# Shaping a minibinder against pyridoxamine 5'-phosphate oxidase

The target is a pyridoxamine 5'-phosphate oxidase from Micrococcales, possibly a single domain of it.

Target sequence: MAESADDPTDDAELARRVLDDGRYLVLATADGDGNPWPTPVWFAREGRELVWVSRLGTRHSSNVVARSAVGVVVFETPVPVDGRPRAVYAEASAGEVPEPDRERCLAIFDRRSRAEGLGPWPVERVVAPAELRLFHAVVSRFFVLEPDRDVRREVELDL

Starting binder, 92 residues: MSEEERRRLIARAGRLVDELGAAIEAGDEAGAERTIRQILIDASKGFEIAQASLARLEALAEELRGSKHKKALSELHSAVKQLKLDIFIYEH

The predicted pose of the binder on its target:
């Protein structure tokens, strides 16, 4: 039987699995004074880009407009009986998706939605006069926590 | 509409959507139809984001009254999932 390959590392494989299986991320935002606010959002991912939909005027949306630096965690729930709690942490820059990228990012979100039996997401749902907008975060650094160690390690995901 | 009124409508819609899901799982077509009608009466004006989902629910309620029961029930599962996501997006 062929041995497991660690290219990318075991950490990268863990991170991809958690991100691919996850449906919600927790977005850590802060206002201009640094007051933190965590918000769960339903998300889609392609590479380092995380995409979600939120109403304008929500606290996390206002925070992201004021301060683009955000934290992200994707945490598996429910945790399997075997006790393997897994999470991916990220540092990212978030904002409303600018018009030139809207079609591409919406396709990422709609594709994940359709795979879950949801959608459709026509552009009219995420532009004025609708209340919703399309947001994204571009991750600069990913981290994992190893099950047998209490250490977060930075991981490089292949793109 | 005030933010307080919107919050009340969203909370009520969430309860009604849960009731609708339970009726669908039980195969209770009459219960599903009644719950859809209540959702449409109570919640439609407060949920611009959910207008497409509400229109879909209305159409499916008409199909339940007709003779296309199995198709309508299958599509209701998808519609409930989408409306639950719409509510989640509104609330967070």
């Amino acid at each position: 039987m062929a041995e497991s390959a660690d290219d990318p590392t075991d950490d990268a494989e863990l991170a991809r699995r958690v991100l691919d299986d996850g449906r919600y991320l927790v977005l850590a935002t802060a206002d201009g004074d640094g007051n933190p606010w965590p918000t769960p959002v339903w998300f889609a991912r392609e590479g380092r880009e995380l995409v979600w939909v939120s109403r304008l005027g929500t606290r996390h949306s206002s925070n992201v407009v004021a301060r683009s630096a955000v934290g992200v965690v994707v945490f598996e729930t429910p945790v399997p009986v075997d006790g393997r709690p897994r999470a991916v942490y990220a540092e990212a820059s978030a904002g409303e998706v600018p018009e030139p990228d809207r079609e591409r990012c919406l396709a990422i979100f709609d594709r994940r939605s359709r795979a879950e039996g949801l959608g459709p997401w026509p552009v009219e749902r995420v532009v004025a006069p609708a209340e919703l907008r399309l947001f994204h975060a571009v991750v600069s650094r990913f981290f994992v926590l190893e099950p047998d160690r209490d250490v977060r390690r930075e991981v490089e995901l292949d793109l | 509409m005030s933010e307080e009124e919107r919050r009340r409508l969203i909370a009520r819609a969430g309860r009604l959507v849960d009731e609708l899901g339970a009726a669908i799982e039980a195969g209770d077509e009459a219960g599903a139809e009644r719950t859809i009608r209540q959702i449409l009466i109570d919640a439609s004006k407060g949920f611009e984001i959910a207008q497409a989902s509400l229109a879909r629910l209305e159409a499916l309620a008409e199909e339940l009254r007709g003779s296309k029961h199995k198709k309508a029930l299958s599509e209701l599962h998808s519609a409930v999932k989408q409306l639950k996501l719409d509510i989640f997006i509104y609330e967070h």

The target's site combines strand residues, including Tyr24, Trp42 and Arg55, with the helices and loops between Glu116 and Glu131. All structures and binding outcomes here come from computation, not laboratory measurement. The starting binder serves as the current lead at the outset.

## Trial 1

Q: Binder Ser78 hydrogen-bonds to target Gly117, while Leu85 touches target Trp42 and Phe88 covers target Tyr24, Pro40 and Val41. What happens with glutamine in place of Ser78, methionine in place of Leu85 and leucine in place of Phe88?

A: A large predicted loss follows, with no reliable pose. Leucine may cover too little of the ring's patch, though no mutation is tested alone.

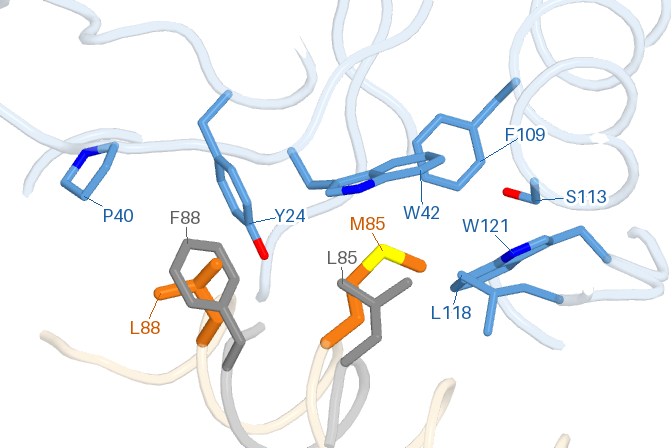
Methionine at 85 and leucine at 88 near target Tyr24 and Trp42, with old side chains gray, new ones orange and target residues blue. In every panel, a dashed line is a polar contact in that particular model; a bond that most other predictions lack is treated as absent in the text.

## Trial 2

Q: Binder Lys81 and Gln82 touch target Leu118 and hydrogen-bond to the nearby target backbone, and Leu85 meets target Trp42. What about leucine in place of Lys81, glutamate in place of Gln82 and isoleucine in place of Leu85?

A: This is a predicted loss, and the binder's placement becomes uncertain. Leucine's inability to form side-chain hydrogen bonds may contribute.

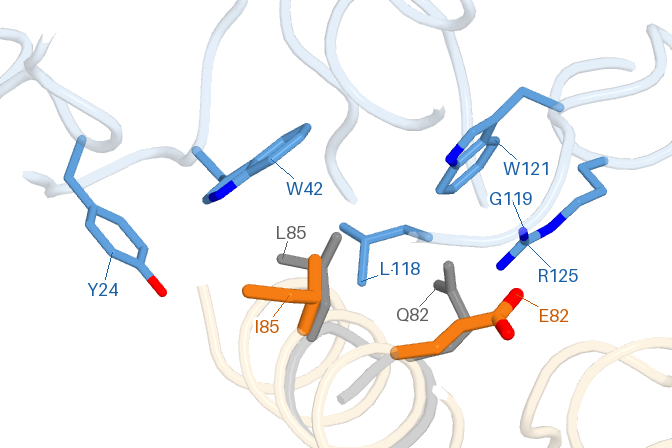
Glutamate at 82 and isoleucine at 85 near target Trp42 and Leu118.

## Trial 3

Q: Binder Glu48 lies near the like-charged target Glu131. How does leucine in place of Glu48 fare with arginine in place of Lys81 and threonine in place of Gln82, both beside target Leu118?

A: Predicted binding is essentially unchanged, so the current lead stays. Leu48 makes no lasting contact. Arg81 and Thr82 keep the hydrogen bonds to the target backbone at Glu116 and Gly119, which probably explains the tolerance.

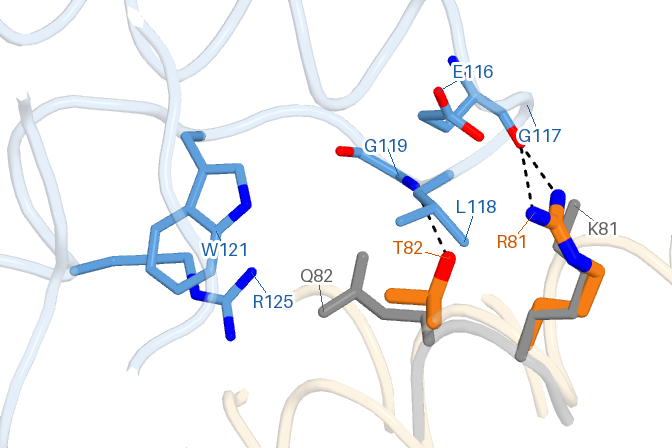
Arginine at 81 and threonine at 82 near target Glu116 and Gly119.

## Trial 4

Q: Binder Gln82 hydrogen-bonds to target Gly119, and Tyr90 rests against target Arg55. What comes of phenylalanine in place of Gln82 and threonine in place of Tyr90?

A: The predicted loss is large, and no dependable pose emerges. Losing a polar group at 82, a broad ring at 90, or both could be responsible.

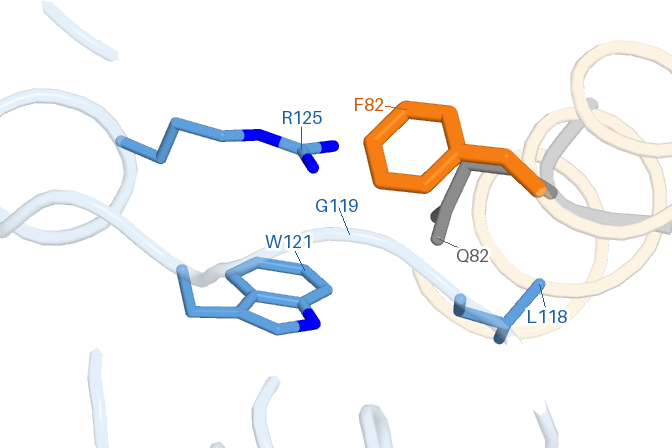
Phenylalanine at 82 near target Leu118, Gly119 and Trp121.

## Trial 5

Q: Binder Leu85 and Phe88 meet the target's Trp42 and Tyr24, respectively. What about phenylalanine in place of Leu85 and methionine in place of Phe88?

A: The pair brings a predicted loss and an uncertain pose. Both replacements are hydrophobic, suggesting that shape matters here too.

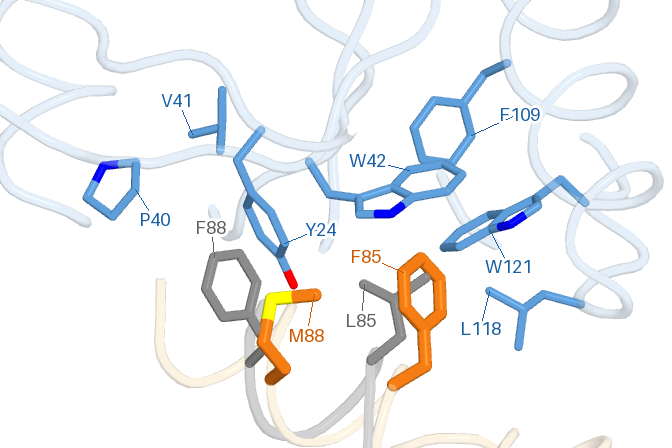
Phenylalanine at 85 and methionine at 88 near target Tyr24 and Trp42.

## Trial 6

Q: Binder Glu48 neighbors target Glu131, Tyr90 touches target Arg55, and His92 meets target Pro40 and His60. What follows from aspartate in place of Glu48, serine in place of Tyr90 and tyrosine in place of His92?

A: The result is a large predicted loss, without a trustworthy pose. As in trial 4, removing the Tyr90 ring is a plausible but unproven cause.

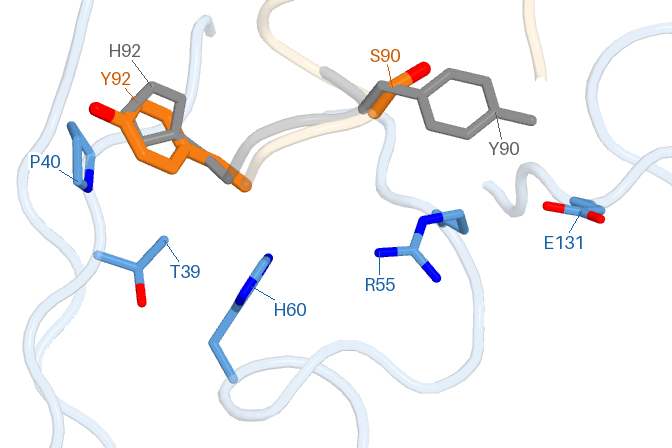
Serine at 90 and tyrosine at 92 near target Pro40, Arg55 and His60.

## Trial 7

Q: Binder Ala11, in helix 1, has no lasting target contact, whereas Lys81 reaches target Glu116 and Leu118. What about glutamate in place of Ala11 and serine in place of Lys81?

A: A predicted gain makes this the current lead, carrying both mutations forward. Glu11 finds no steady partner and Ser81 only grazes target Leu118, so the contacts do not explain the gain.

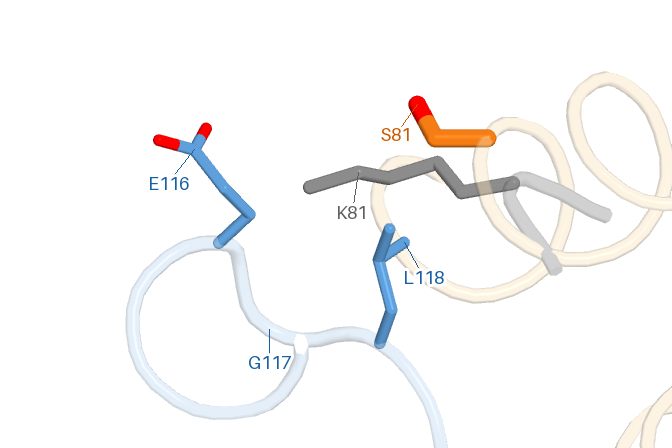
Serine at 81 near target Glu116 and Leu118.

## Trial 8

Q: Binder Thr35, in helix 2, and Phe47, in helix 3, lack stable target contacts. What happens with valine in place of Thr35 and proline in place of Phe47?

A: They give a large predicted loss and no reliable placement. An indirect effect on the binder's helices is possible, but the cause is unresolved.

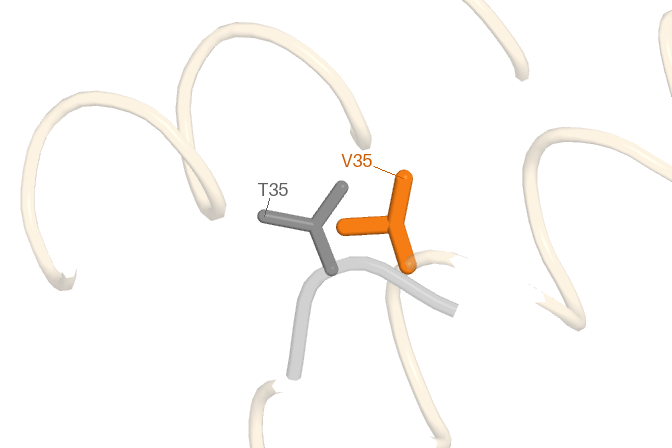
Valine at 35, overlaid on the earlier design's pose, with no target residue near enough to draw.

## Trial 9

Q: Binder Arg6 forms a salt bridge with target Glu131, Ile49 contacts target Arg55, Arg125, Glu131 and Leu132, and Ser81 brushes target Leu118. What about isoleucine in place of Arg6, arginine in place of Ile49 and asparagine in place of Ser81?

A: The predicted loss is large and the pose doubtful. Isoleucine cannot keep the salt bridge, and Arg49 may be repelled by the target's arginines.

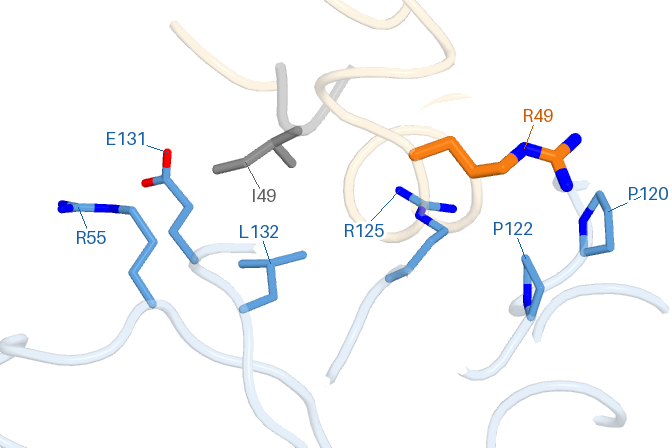
Arginine at 49, overlaid on the earlier design's pose, near target Arg55 and Arg125.

## Trial 10

Q: Binder Leu9 and Phe47 have no steady target partners, and Ser81 skims target Leu118. What comes of alanine in place of Leu9, proline in place of Phe47 and lysine in place of Ser81?

A: A large predicted gain carries all three into the current lead. Lys81 regains target Leu118 and the Glu116 backbone, Pro47 grazes target Glu131, and Ala9 has no lasting contact. The binder shifts, bringing its Leu40 against target Pro120 and Arg125, while its Arg6 loses the salt bridge and its Ile49 releases target Arg55 and Arg125.

The new seating of helix 2 may underlie the gain. Pro47 also appears in trial 8's loss, alongside Lys81, so context seems to matter.

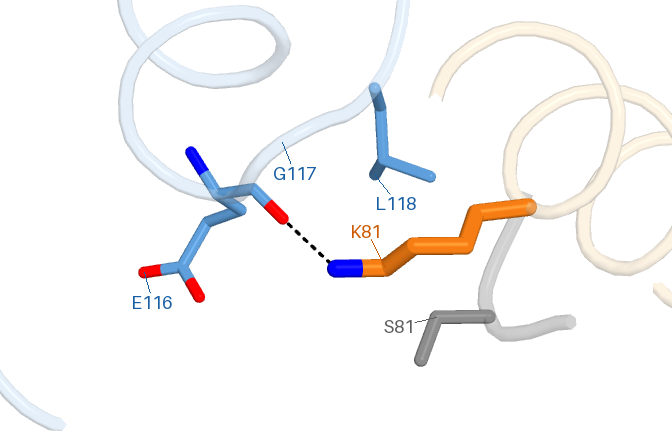
Lysine at 81 near target Glu116 and Leu118.

## Trial 11

Q: Binder Ile41 touches target Pro122 and Glu124, Leu85 meets target Trp42, and Asp86 forms a salt bridge with target Arg125. What about valine in place of Ile41, asparagine in place of Leu85 and glutamine in place of Asp86?

A: Together they cause a large predicted loss. The valine loses target Pro122, Asn85 trades target Trp42 for Leu118, and Gln86 replaces the salt bridge with a hydrogen bond. Poorer hydrophobic packing and the missing charge may both contribute.

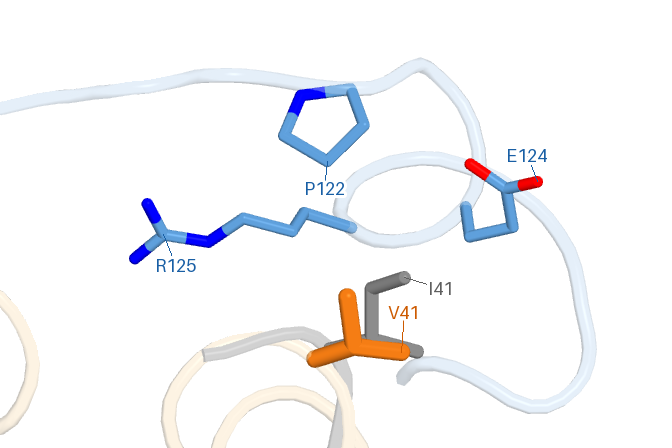
Valine at binder position 41 near target Pro122 and Glu124.

## Trial 12

Q: Binder Ser78 and Lys81 hydrogen-bond to the target backbone at Gly117 and Glu116. How do methionine in place of Ser78 and arginine in place of Lys81 fare?

A: Predicted binding holds about level, and neither is kept. Met78 lies against target Leu118 and Gly119, while Arg81 takes over the bond to target Gly117. New packing may offset the lost contacts.

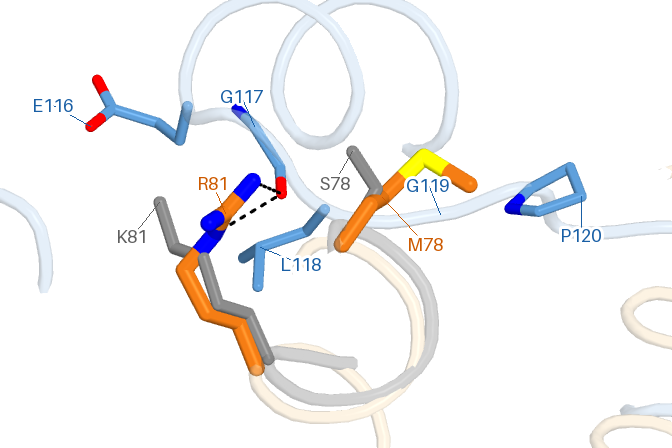
Methionine at 78 and arginine at 81 near target Gly117 and Leu118.

## Trial 13

Q: Binder Ala43 brushes target Arg125, and Ser44 nestles against target Arg125, Glu131 and Leu132. What about arginine in place of Ala43 and glutamate in place of Ser44?

A: A large predicted loss results. Glu44 gains a salt bridge with target Arg125, but Arg43 puts a like charge nearby, and binder Leu40 loses its contacts. The longer side chains may unseat helix 2.

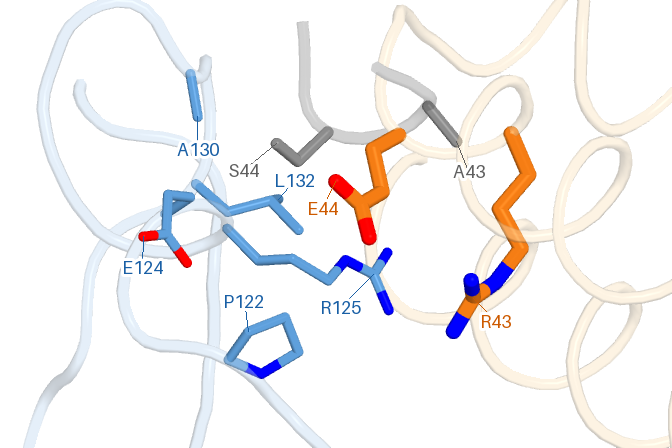
Arginine at 43 and glutamate at 44 near target Arg125 and Leu132.

## Trial 14

Q: Binder Leu85 touches target Trp42, and Ile89 fits against target Val53, Ser54 and Trp121. What happens with tyrosine in place of Leu85 and phenylalanine in place of Ile89?

A: The design takes a large predicted loss. Tyr85 adds target Leu118, but Phe89 retains only target Trp121, and binder Phe88 loses target Pro40. The rings are probably too bulky together.

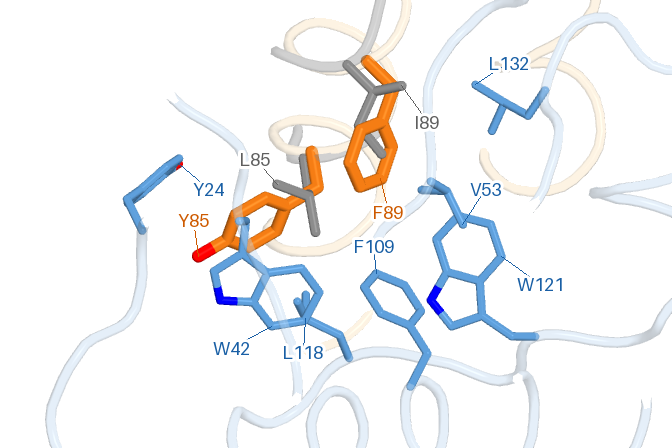
Tyrosine at 85 and phenylalanine at 89 near target Trp42, Val53 and Trp121.

## Trial 15

Q: Binder Leu40 leans on target Pro120 and Arg125, and Asp86 pairs with that same arginine. What about aspartate in place of Leu40 and glutamate in place of Asp86?

A: This brings a large predicted loss. Glu86 preserves the salt bridge, but Asp40 has no steady contact, the pose shifts, and binder Ile41 and Ser44 lose packing. Removing the hydrophobic leucine seems the likelier cause.

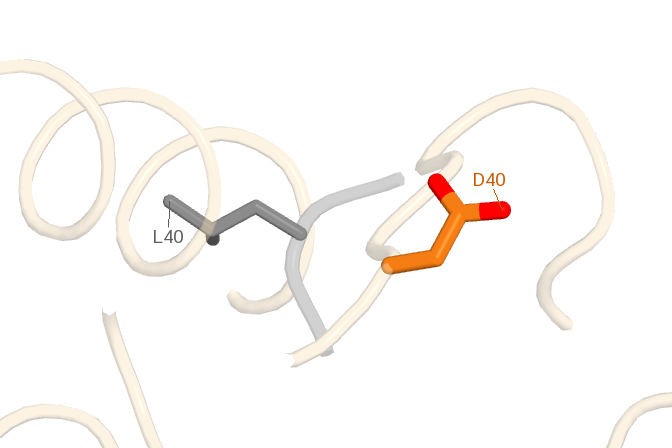
Aspartate at 40, with the old binder overlaid on the new pose and no target residue near enough to draw.

## What the target wants from a binder

The best design comes from trial 10, a large predicted gain over the start with a confidently modelled interface. It carries Ala9, Glu11 and Pro47, with the original Lys81 restored.

Final sequence: MSEEERRRAIERAGRLVDELGAAIEAGDEAGAERTIRQILIDASKGPEIAQASLARLEALAEELRGSKHKKALSELHSAVKQLKLDIFIYEH

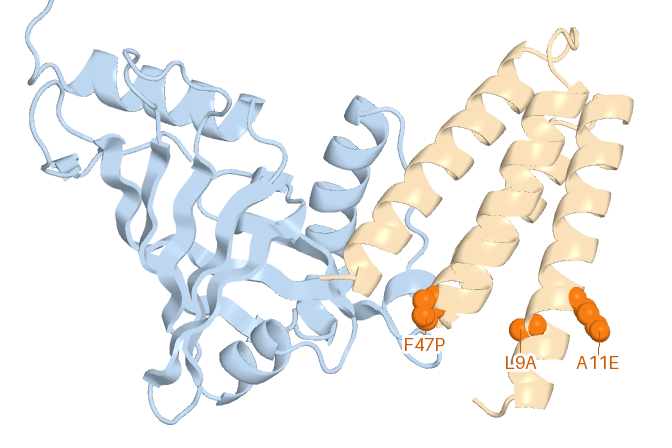
The final complex, with the target pale blue, the binder pale orange and side chains that differ from the start as orange spheres.

The predictions favor an interface carried by binder helices 2 and 4, although grouped mutations leave each position's role an inference. On helix 4, they favor aliphatic Leu85 against target Trp42 and Ile89 against target Val53 and Trp121. They also favor aromatic Phe88 against target Tyr24 and Pro40, Tyr90 against target Arg55, and an acid at 86 facing target Arg125. Binder positions 78, 81 and 82 appear more forgiving when hydrogen bonds to the target's Glu116 to Gly119 backbone remain.

On helix 2, the predictions favor hydrophobic Leu40 and Ile41 against target Pro120 and Pro122, with small residues at 43 and 44. They disfavor combinations that place positive charge near target Arg125, make binder position 40 or 85 polar, crowd 85 and 89 with rings, or strip the rings from 88 or 90.